# Minibinder design against a type VII secretion-associated protein

The target is a type VII secretion-associated protein from Actinopolyspora erythraea, possibly a single domain of it.

Target sequence: MLAVLVVLSVVWLLPGARDAHVARYGYQFEYPARWEQGGGDPELWETRIRPPGSDGEELVSVRAGRPGYDVAASRERSVRELREEFDGSDSELSGFEPDTRFAGERVVHYSERLSGSVVDWYVLHRSETRISVGCQYAPAGKSRVTAACEQVVSSVSVR

The site centres on the target strand from Ala20 to Arg24, with Arg18 just before it and Gly26, Tyr27, Gln28, Glu30 and Arg159 nearby. The binder has 86 residues.

Starting binder: MLSLDEIIKEIKKRLSDYAEKLYDSLPEKDRPYFEFVYRFVGDIVVVKIRASASTAEKVKKAAPEYLSKVSKKYGIEILLKFEEVQ

Co-folded model of the target and the binder:
Amino acid sequence: MLAVLVVLSVVWLLPGARDAHVARYGYQFEYPARWEQGGGDPELWETRIRPPGSDGEELVSVRAGRPGYDVAASRERSVRELREEFDGSDSELSGFEPDTRFAGERVVHYSERLSGSVVDWYVLHRSETRISVGCQYAPAGKSRVTAACEQVVSSVSVR
Amino acid sequence: MLSLDEIIKEIKKRLSDYAEKLYDSLPEKDRPYFEFVYRFVGDIVVVKIRASASTAEKVKKAAPEYLSKVSKKYGIEILLKFEEVQ
């Protein structure tokens, strides 16, 4: 018994752990093994995931917005609304791309500059839901956070 | 006989569909508190379900029964952790 438990807890099982999967707020997505959920604003229907042992501002944010119409069918209207929000924002936003690709998905993209970090925002249109994925990184963590975001964006689904 | 990868794919589909079904069955006021997380750790699946107190009893009763069926069908151990929130 004890020897079996020790073998099962050997690093082999931890490195072989598969990615986690979360369903919340009507959306689902996969995220990297050992990343942790923590925080998130319920009013934004937000799930946040962070690298293990985080002491920085590196995270991935997933939010849902339901503006009351089929945003996938009326993408042009949704992009126009997003552009208006972008233009009127007090945040330091730049690089608005109304129609581009990320992780094999059609998205709206723009960047937000924070103190010491950047957020790349990717907005997906799914039925009546806008899914916004925010990829927040400091320069040293860009590669890791971007890879996690690719996994999130490529796996996200809405009921 | 299915390969390990095929079994994992099947289990993922069933768990994801079930999570969606549970979410849809909840009163709108309780949906913000619902969370369904699963993860494969070797040949074990760990499932965590978080739900409001008002829906917890129904979910606590239904989820173990469904997860047991999935476990038996694919010969895999599923561990369920349930959390109750406001």

The binder's first strand pairs with the target strand through backbone hydrogen bonds, while its first helix forms salt bridges from Lys12 to target Glu30 and from Asp24 to target Arg159. All structures and binding outcomes here are predictions, with no experimental measurements behind them. Each trial is compared with the template, the best design up to that point.

## Trial 1: K12E+V37K

K12E+V37K makes predicted binding much weaker. The variant has no reliable placement on the target. In the template, binder Lys12 pairs with target Glu30, and binder Val37 rests against target Val22. Glutamate would turn the first contact into a repulsion, and lysine would bring charge to a hydrophobic contact. Either could explain the loss.

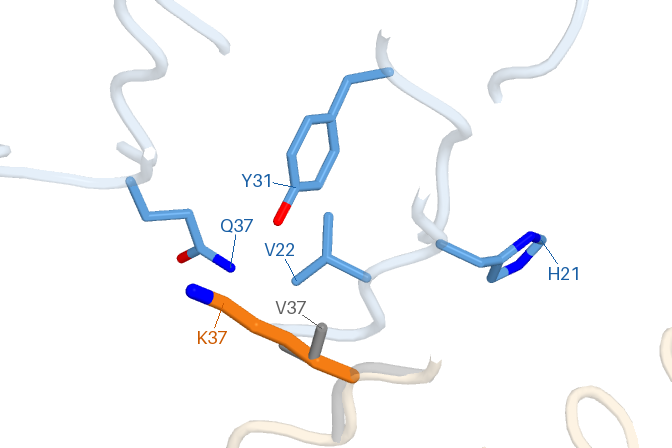
V37K near target His21, Val22, Tyr31 and Gln37, with the old side chain in gray, the new one in orange and target residues in blue. In every panel, a dashed line is a polar contact in that particular model; only those that persist from model to model count as bonds in the text.

## Trial 2: S16H+F34S

With S16H+F34S, the binder is predicted to hold the target far less firmly, and no dependable complex emerges. Binder Ser16 hydrogen-bonds to target His21 and Gln28, where a rigid imidazole ring may fit poorly. Binder Phe34 only grazes target Ala23, Arg24 and Tyr25, but its ring might support the loop leading into the binding strand.

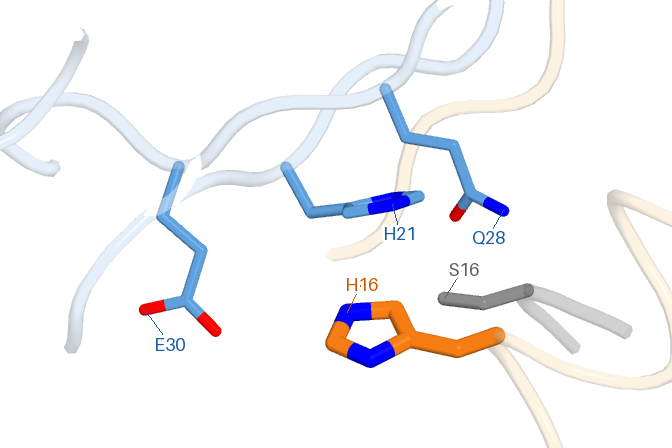
S16H beside target His21, Gln28 and Glu30.

## Trial 3: I8N+K12R+D24F

Predicted binding after I8N+K12R+D24F is much weaker, again without a trustworthy binding mode. Phenylalanine cannot keep the salt bridge from binder Asp24 to target Arg159. Asparagine makes binder position 8, at the fringe of target Arg18, polar and less favorable for a helix. Arginine at 12 preserves the charge facing target Glu30, but cannot be judged separately.

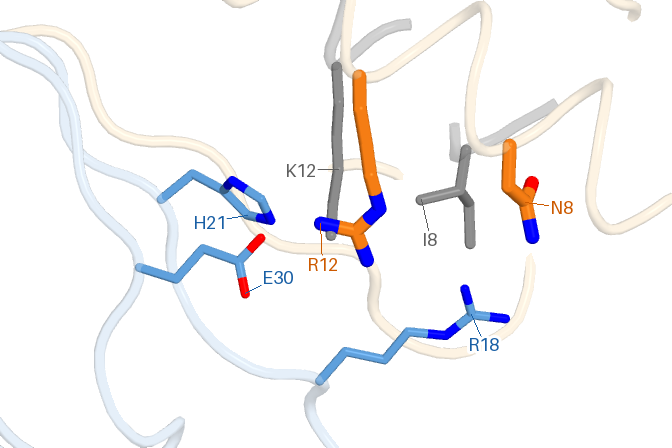
K12R and I8N with target Arg18, His21 and Glu30.

## Trial 4: E20L+P32L+F36W

E20L+P32L+F36W is expected to weaken binding. Binder Glu20 touches only target Arg159, whereas leucine also reaches Tyr27, Gln28 and Val158. Binder Leu32 makes fuller contact with target Tyr25 than proline does, and Trp36 keeps the backbone bond to target Ala23 while adding contact there.

Against these gains, two hydrogen bonds disappear: the backbone bond between binder Ser16 and target Gln28, and one from binder Tyr38 to target His21. The added bulk may disturb the fit.

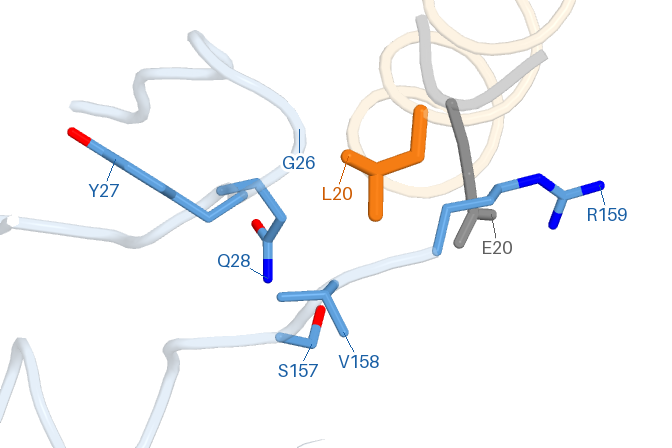
E20L among target Gly26, Tyr27, Gln28 and Ser157 to Arg159.

## Trial 5: E20F+Y38F

Binding to the target is predicted to be enhanced by E20F+Y38F, and this variant becomes the template. Binder Phe20 extends beyond target Arg159 to cover Gly26, Tyr27, Gln28, Ser157 and Val158. A flat ring seems well suited to this patch, which glutamate leaves largely unused.

Binder Phe38 gives up tyrosine's hydrogen bond to target His21 but retains the packing and backbone pairing. Binder Arg39 also gains a bond to the backbone of target Ala33. Phe20 is the likelier source of the improvement, though it is not tested alone.

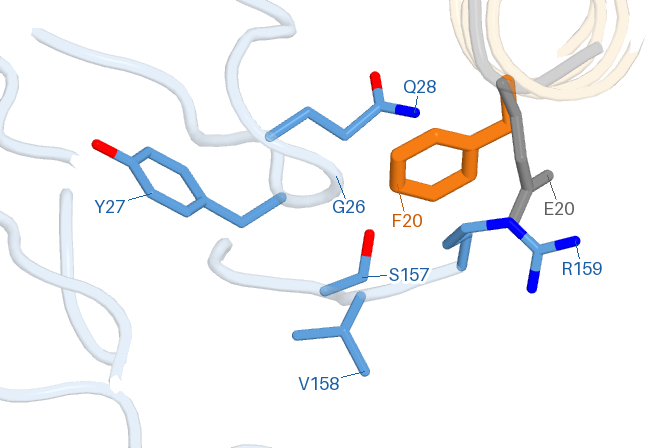
E20F among target Gly26, Tyr27, Gln28 and Ser157 to Arg159.

## Trial 6: D24S+E35D+F40W

The prediction is that D24S+E35D+F40W weakens binding. Binder Ser24 loses the salt bridge to target Arg159. Binder Asp35, one carbon shorter than glutamate, still lies against target Arg24 but no longer hydrogen-bonds to Gln37. Trp40 keeps phenylalanine's contacts with target Arg18.

The binder shifts, and its Asp17 picks up Arg159, apparently without making up for the losses. Reach may matter at both shortened positions.

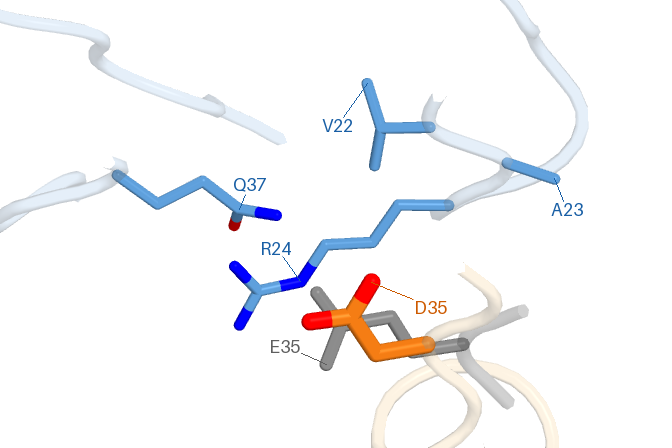
E35D beside target Val22, Ala23, Arg24 and Gln37.

## Trial 7: F20W+F40G

F20W+F40G makes computed binding much weaker. Binder Trp20 touches the same target residues as phenylalanine, but Gly40 loses both the packing and the backbone bond with target Arg18.

The binder slips: its Phe34 replaces Phe36 as the backbone partner of target Ala23, and its Val37 leaves target Val22. Flexible glycine probably loosens an anchor at the end of the strand, although the larger ring at 20 could also displace the binder.

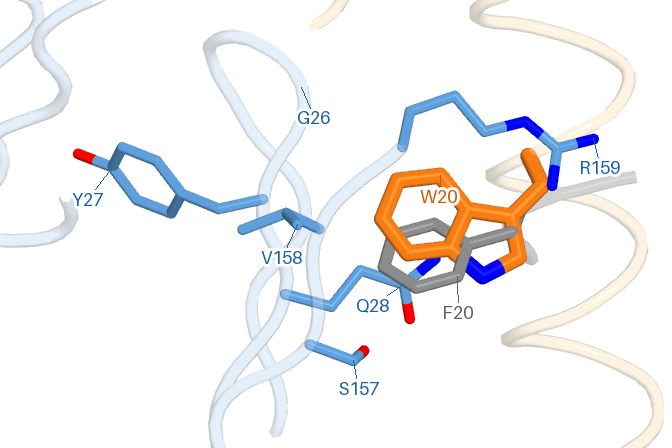
F20W among target Gly26, Tyr27, Gln28 and Ser157 to Arg159.

## Trial 8: M1G+D5E+S16A

With M1G+D5E+S16A, the binder is modelled as holding the target more firmly, and all three substitutions enter the template. Binder Asp5 only brushes target Arg18, while the longer glutamate forms a salt bridge with it. Binder Ala16 loses serine's side-chain bond to target Gln28 but keeps the backbone one. Position 1 makes no lasting contact in either form.

The new salt bridge is a plausible cause. Glutamate and alanine also favor helices more than the residues they replace.

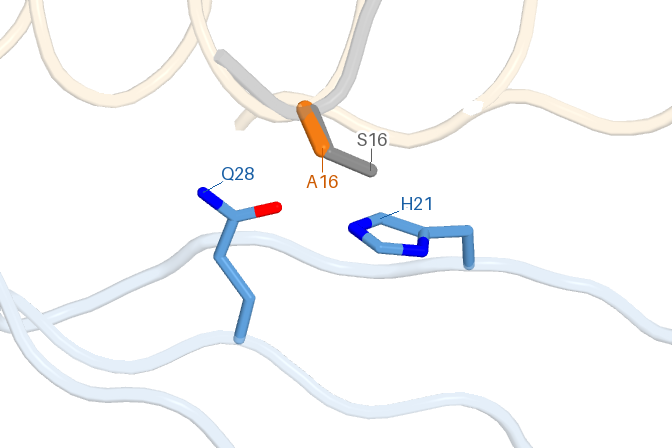
S16A beside target His21 and Gln28.

## Trial 9: F20L+R39E

Binding after F20L+R39E is predicted to be weaker. Binder Leu20 covers most of phenylalanine's patch but misses target Ser157. Binder Glu39 stays against target Ala20, yet its carboxylate cannot donate the hydrogen bond that arginine gives to the Ala33 backbone. The backbone bond between binder Ala16 and target Gln28 also goes, so the cost may be spread across helix and strand.

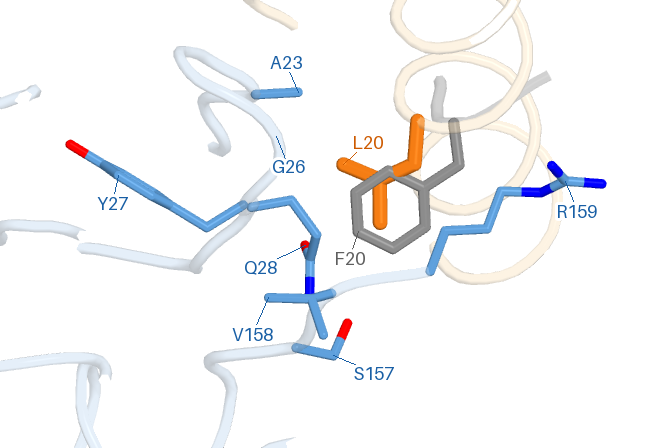
F20L with target Ala23, Gly26, Tyr27, Gln28 and Ser157 to Arg159.

## Trial 10: R39Q+V46P

What R39Q+V46P does to predicted binding is strengthen it, making this the new template. Binder Gln39 keeps arginine's contacts with target Ala20 and the Ala33 backbone, and adds a hydrogen bond to the Arg18 backbone. An amide can both donate and accept, which may suit this spot between two stretches of main chain.

Binder Pro46 gives up valine's contacts with target Val11 and Trp12, so these appear dispensable. Whether proline itself helps is unresolved.

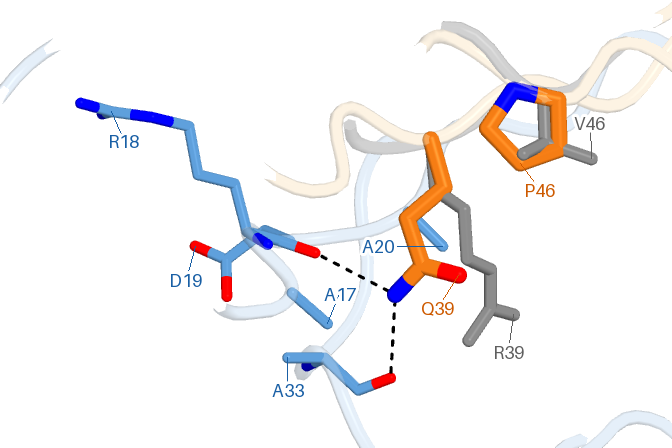
R39Q and V46P with target Ala17 to Ala20 and Ala33.

## Trial 11: E35L+V41L

Binding is predicted to be greatly diminished by E35L+V41L, and the binder finds no convincing position. Binder Glu35 lies against target Arg24 and hydrogen-bonds to Gln37. Leucine offers neither a complementary charge nor an acceptor for that bond. Binder Val41 touches target Ala17, where a longer side chain may also be awkward.

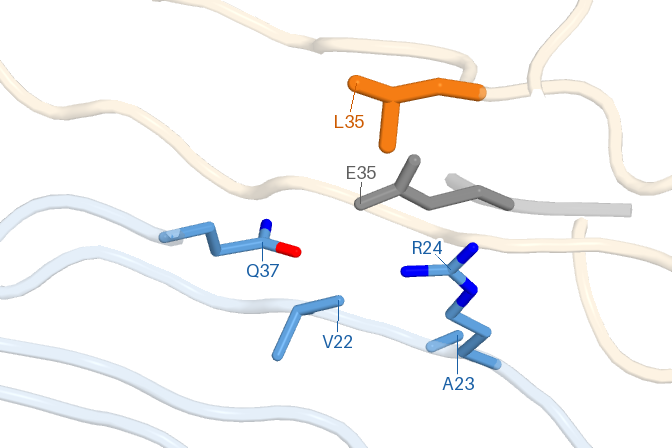
E35L near target Val22, Ala23, Arg24 and Gln37.

## Trial 12: V37D+F38P

The expectation is that V37D+F38P weakens binding greatly. No credible complex is obtained. Aspartate at binder position 37 would put a charge against hydrophobic target Val22. Binder Phe38 pairs with target His21 through its backbone, and proline lacks the amide hydrogen and the geometry for regular strand pairing. Both substitutions probably disrupt the middle of the shared sheet.

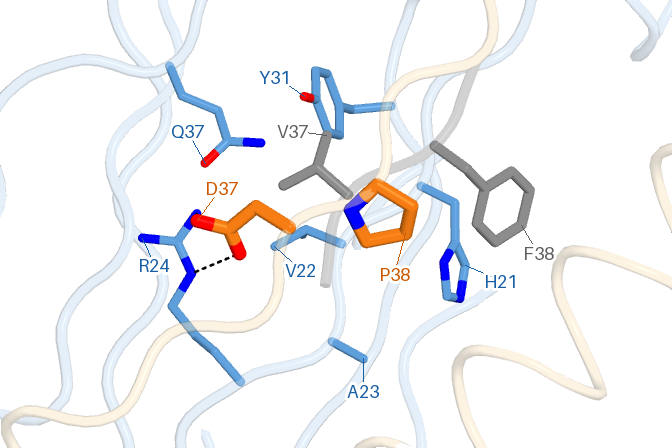
V37D and F38P with target His21 to Arg24, Tyr31 and Gln37.

## Trial 13: K12Q+F20H

K12Q+F20H makes modelled binding weaker. Binder Gln12 touches target His21 but loses lysine's salt bridge to Glu30. Binder His20 gains hydrogen bonds to target Gln28 and Arg159 while losing contact with Gly26 and Tyr27. The new polar bonds seem not to repay the combined loss of a charge pair and hydrophobic coverage.

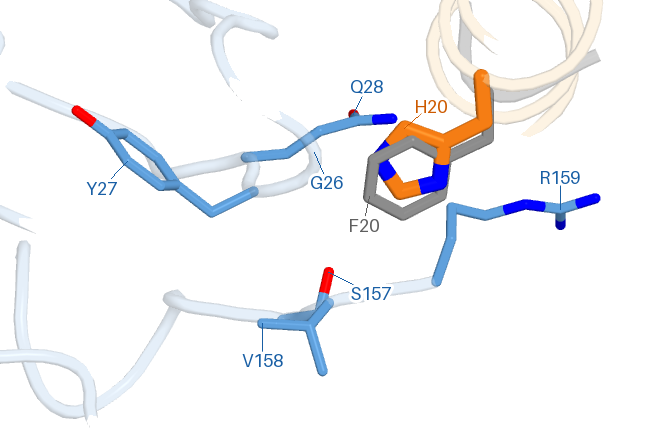
F20H among target Gly26, Tyr27, Gln28 and Ser157 to Arg159.

## Trial 14: L4F+D24Y+F34W

With L4F+D24Y+F34W, the predicted hold on the target is far less firm, and the binder's placement becomes uncertain. Tyrosine removes the charge with which binder Asp24 engages target Arg159. Binder Leu4 and Phe34 make only glancing contacts, with target Val11 and Ala23 to Tyr25 respectively, so enlarging them might cause crowding or strain the fold. Every replacement of Asp24 accompanies a predicted loss, though always alongside other changes.

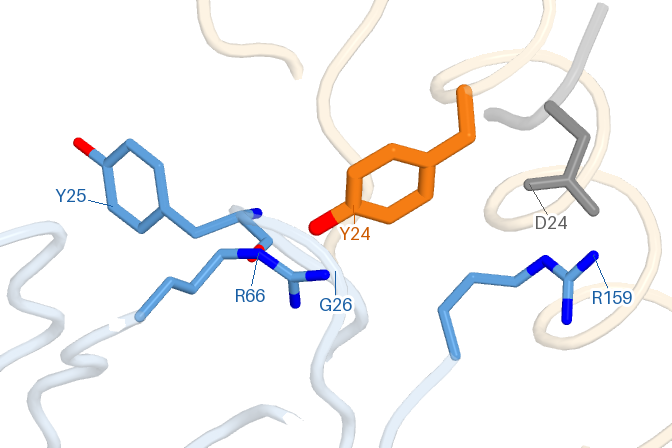
D24Y near target Tyr25, Gly26, Arg66 and Arg159.

## Trial 15: A16K+F20Y

Predicted binding after A16K+F20Y is about the same, and the template is retained. Binder Lys16 keeps the backbone bond to target Gln28 and lies along His21 and Gln28, so this position can take a long, flexible side chain.

Binder Tyr20 adds hydrogen bonds to target Ser157 and the Val158 backbone, but no longer packs against Gly26 or Val158. Binder Tyr23 also loses contact with target Arg159. Gains and losses may simply cancel.

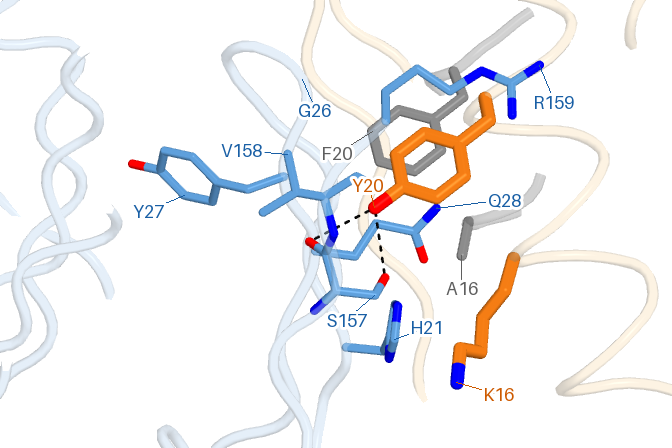
F20Y and A16K with target His21, Gly26, Tyr27, Gln28 and Ser157 to Arg159.

## Trial 16: F36W+F38T

F36W+F38T is predicted to weaken binding. Both binder positions keep their backbone bonds, to target Ala23 and His21 respectively, but Thr38 lacks the ring that rests against His21. The binder shifts, and its Gln39 loses contact with target Arg18, Ala20 and Ala33. Backbone pairing alone seems insufficient to seat the strand. Trp36 also appears in trial 4 and may share responsibility.

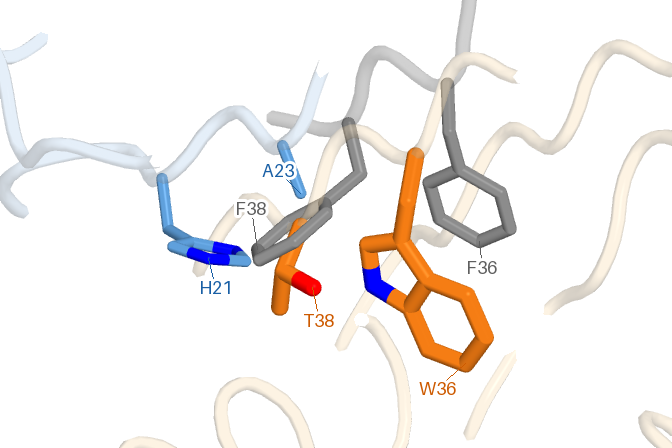
F36W and F38T beside target His21 and Ala23.

## The final design

The best design comes from trial 10 and carries M1G+D5E+S16A+E20F+Y38F+R39Q+V46P. It is predicted to bind much more strongly than the starting binder, with a confidently modelled interface.

Final binder: GLSLEEIIKEIKKRLADYAFKLYDSLPEKDRPYFEFVFQFVGDIVPVKIRASASTAEKVKKAAPEYLSKVSKKYGIEILLKFEEVQ

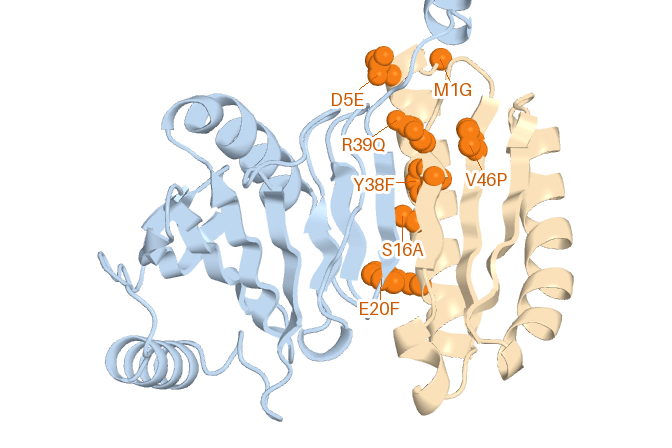
The final complex, with the target in pale blue, the binder in pale orange and side chains that differ from the start as orange spheres.

## What this target wants

Because substitutions come in groups, individual preferences are inferences. The predictions favor an intact binder strand, with backbone bonds from positions 36, 38 and 40 to target Ala23, His21 and Arg18. Along it, they favor Glu35 reaching target Gln37, hydrophobic Val37 against Val22, aromatic rings at 38 and 40, and Gln39 bonding to the target backbone.

On the binder helix, they favor phenylalanine at 20, over the patch between target Gly26 and Arg159, with tyrosine a possible alternative. Binder Glu5, Lys12 and Asp24 supply opposite charges for target Arg18, Glu30 and Arg159. Alanine suits position 16, and lysine appears tolerated.

The predictions argue against removing those salt bridges, placing charge at 37, shortening Glu35 or making it hydrophobic, and putting proline at 38 or glycine at 40. Tryptophan at 20, 34, 36 or 40 appears only in variants predicted to bind more weakly, so extra bulk is no reliable route to a better fit.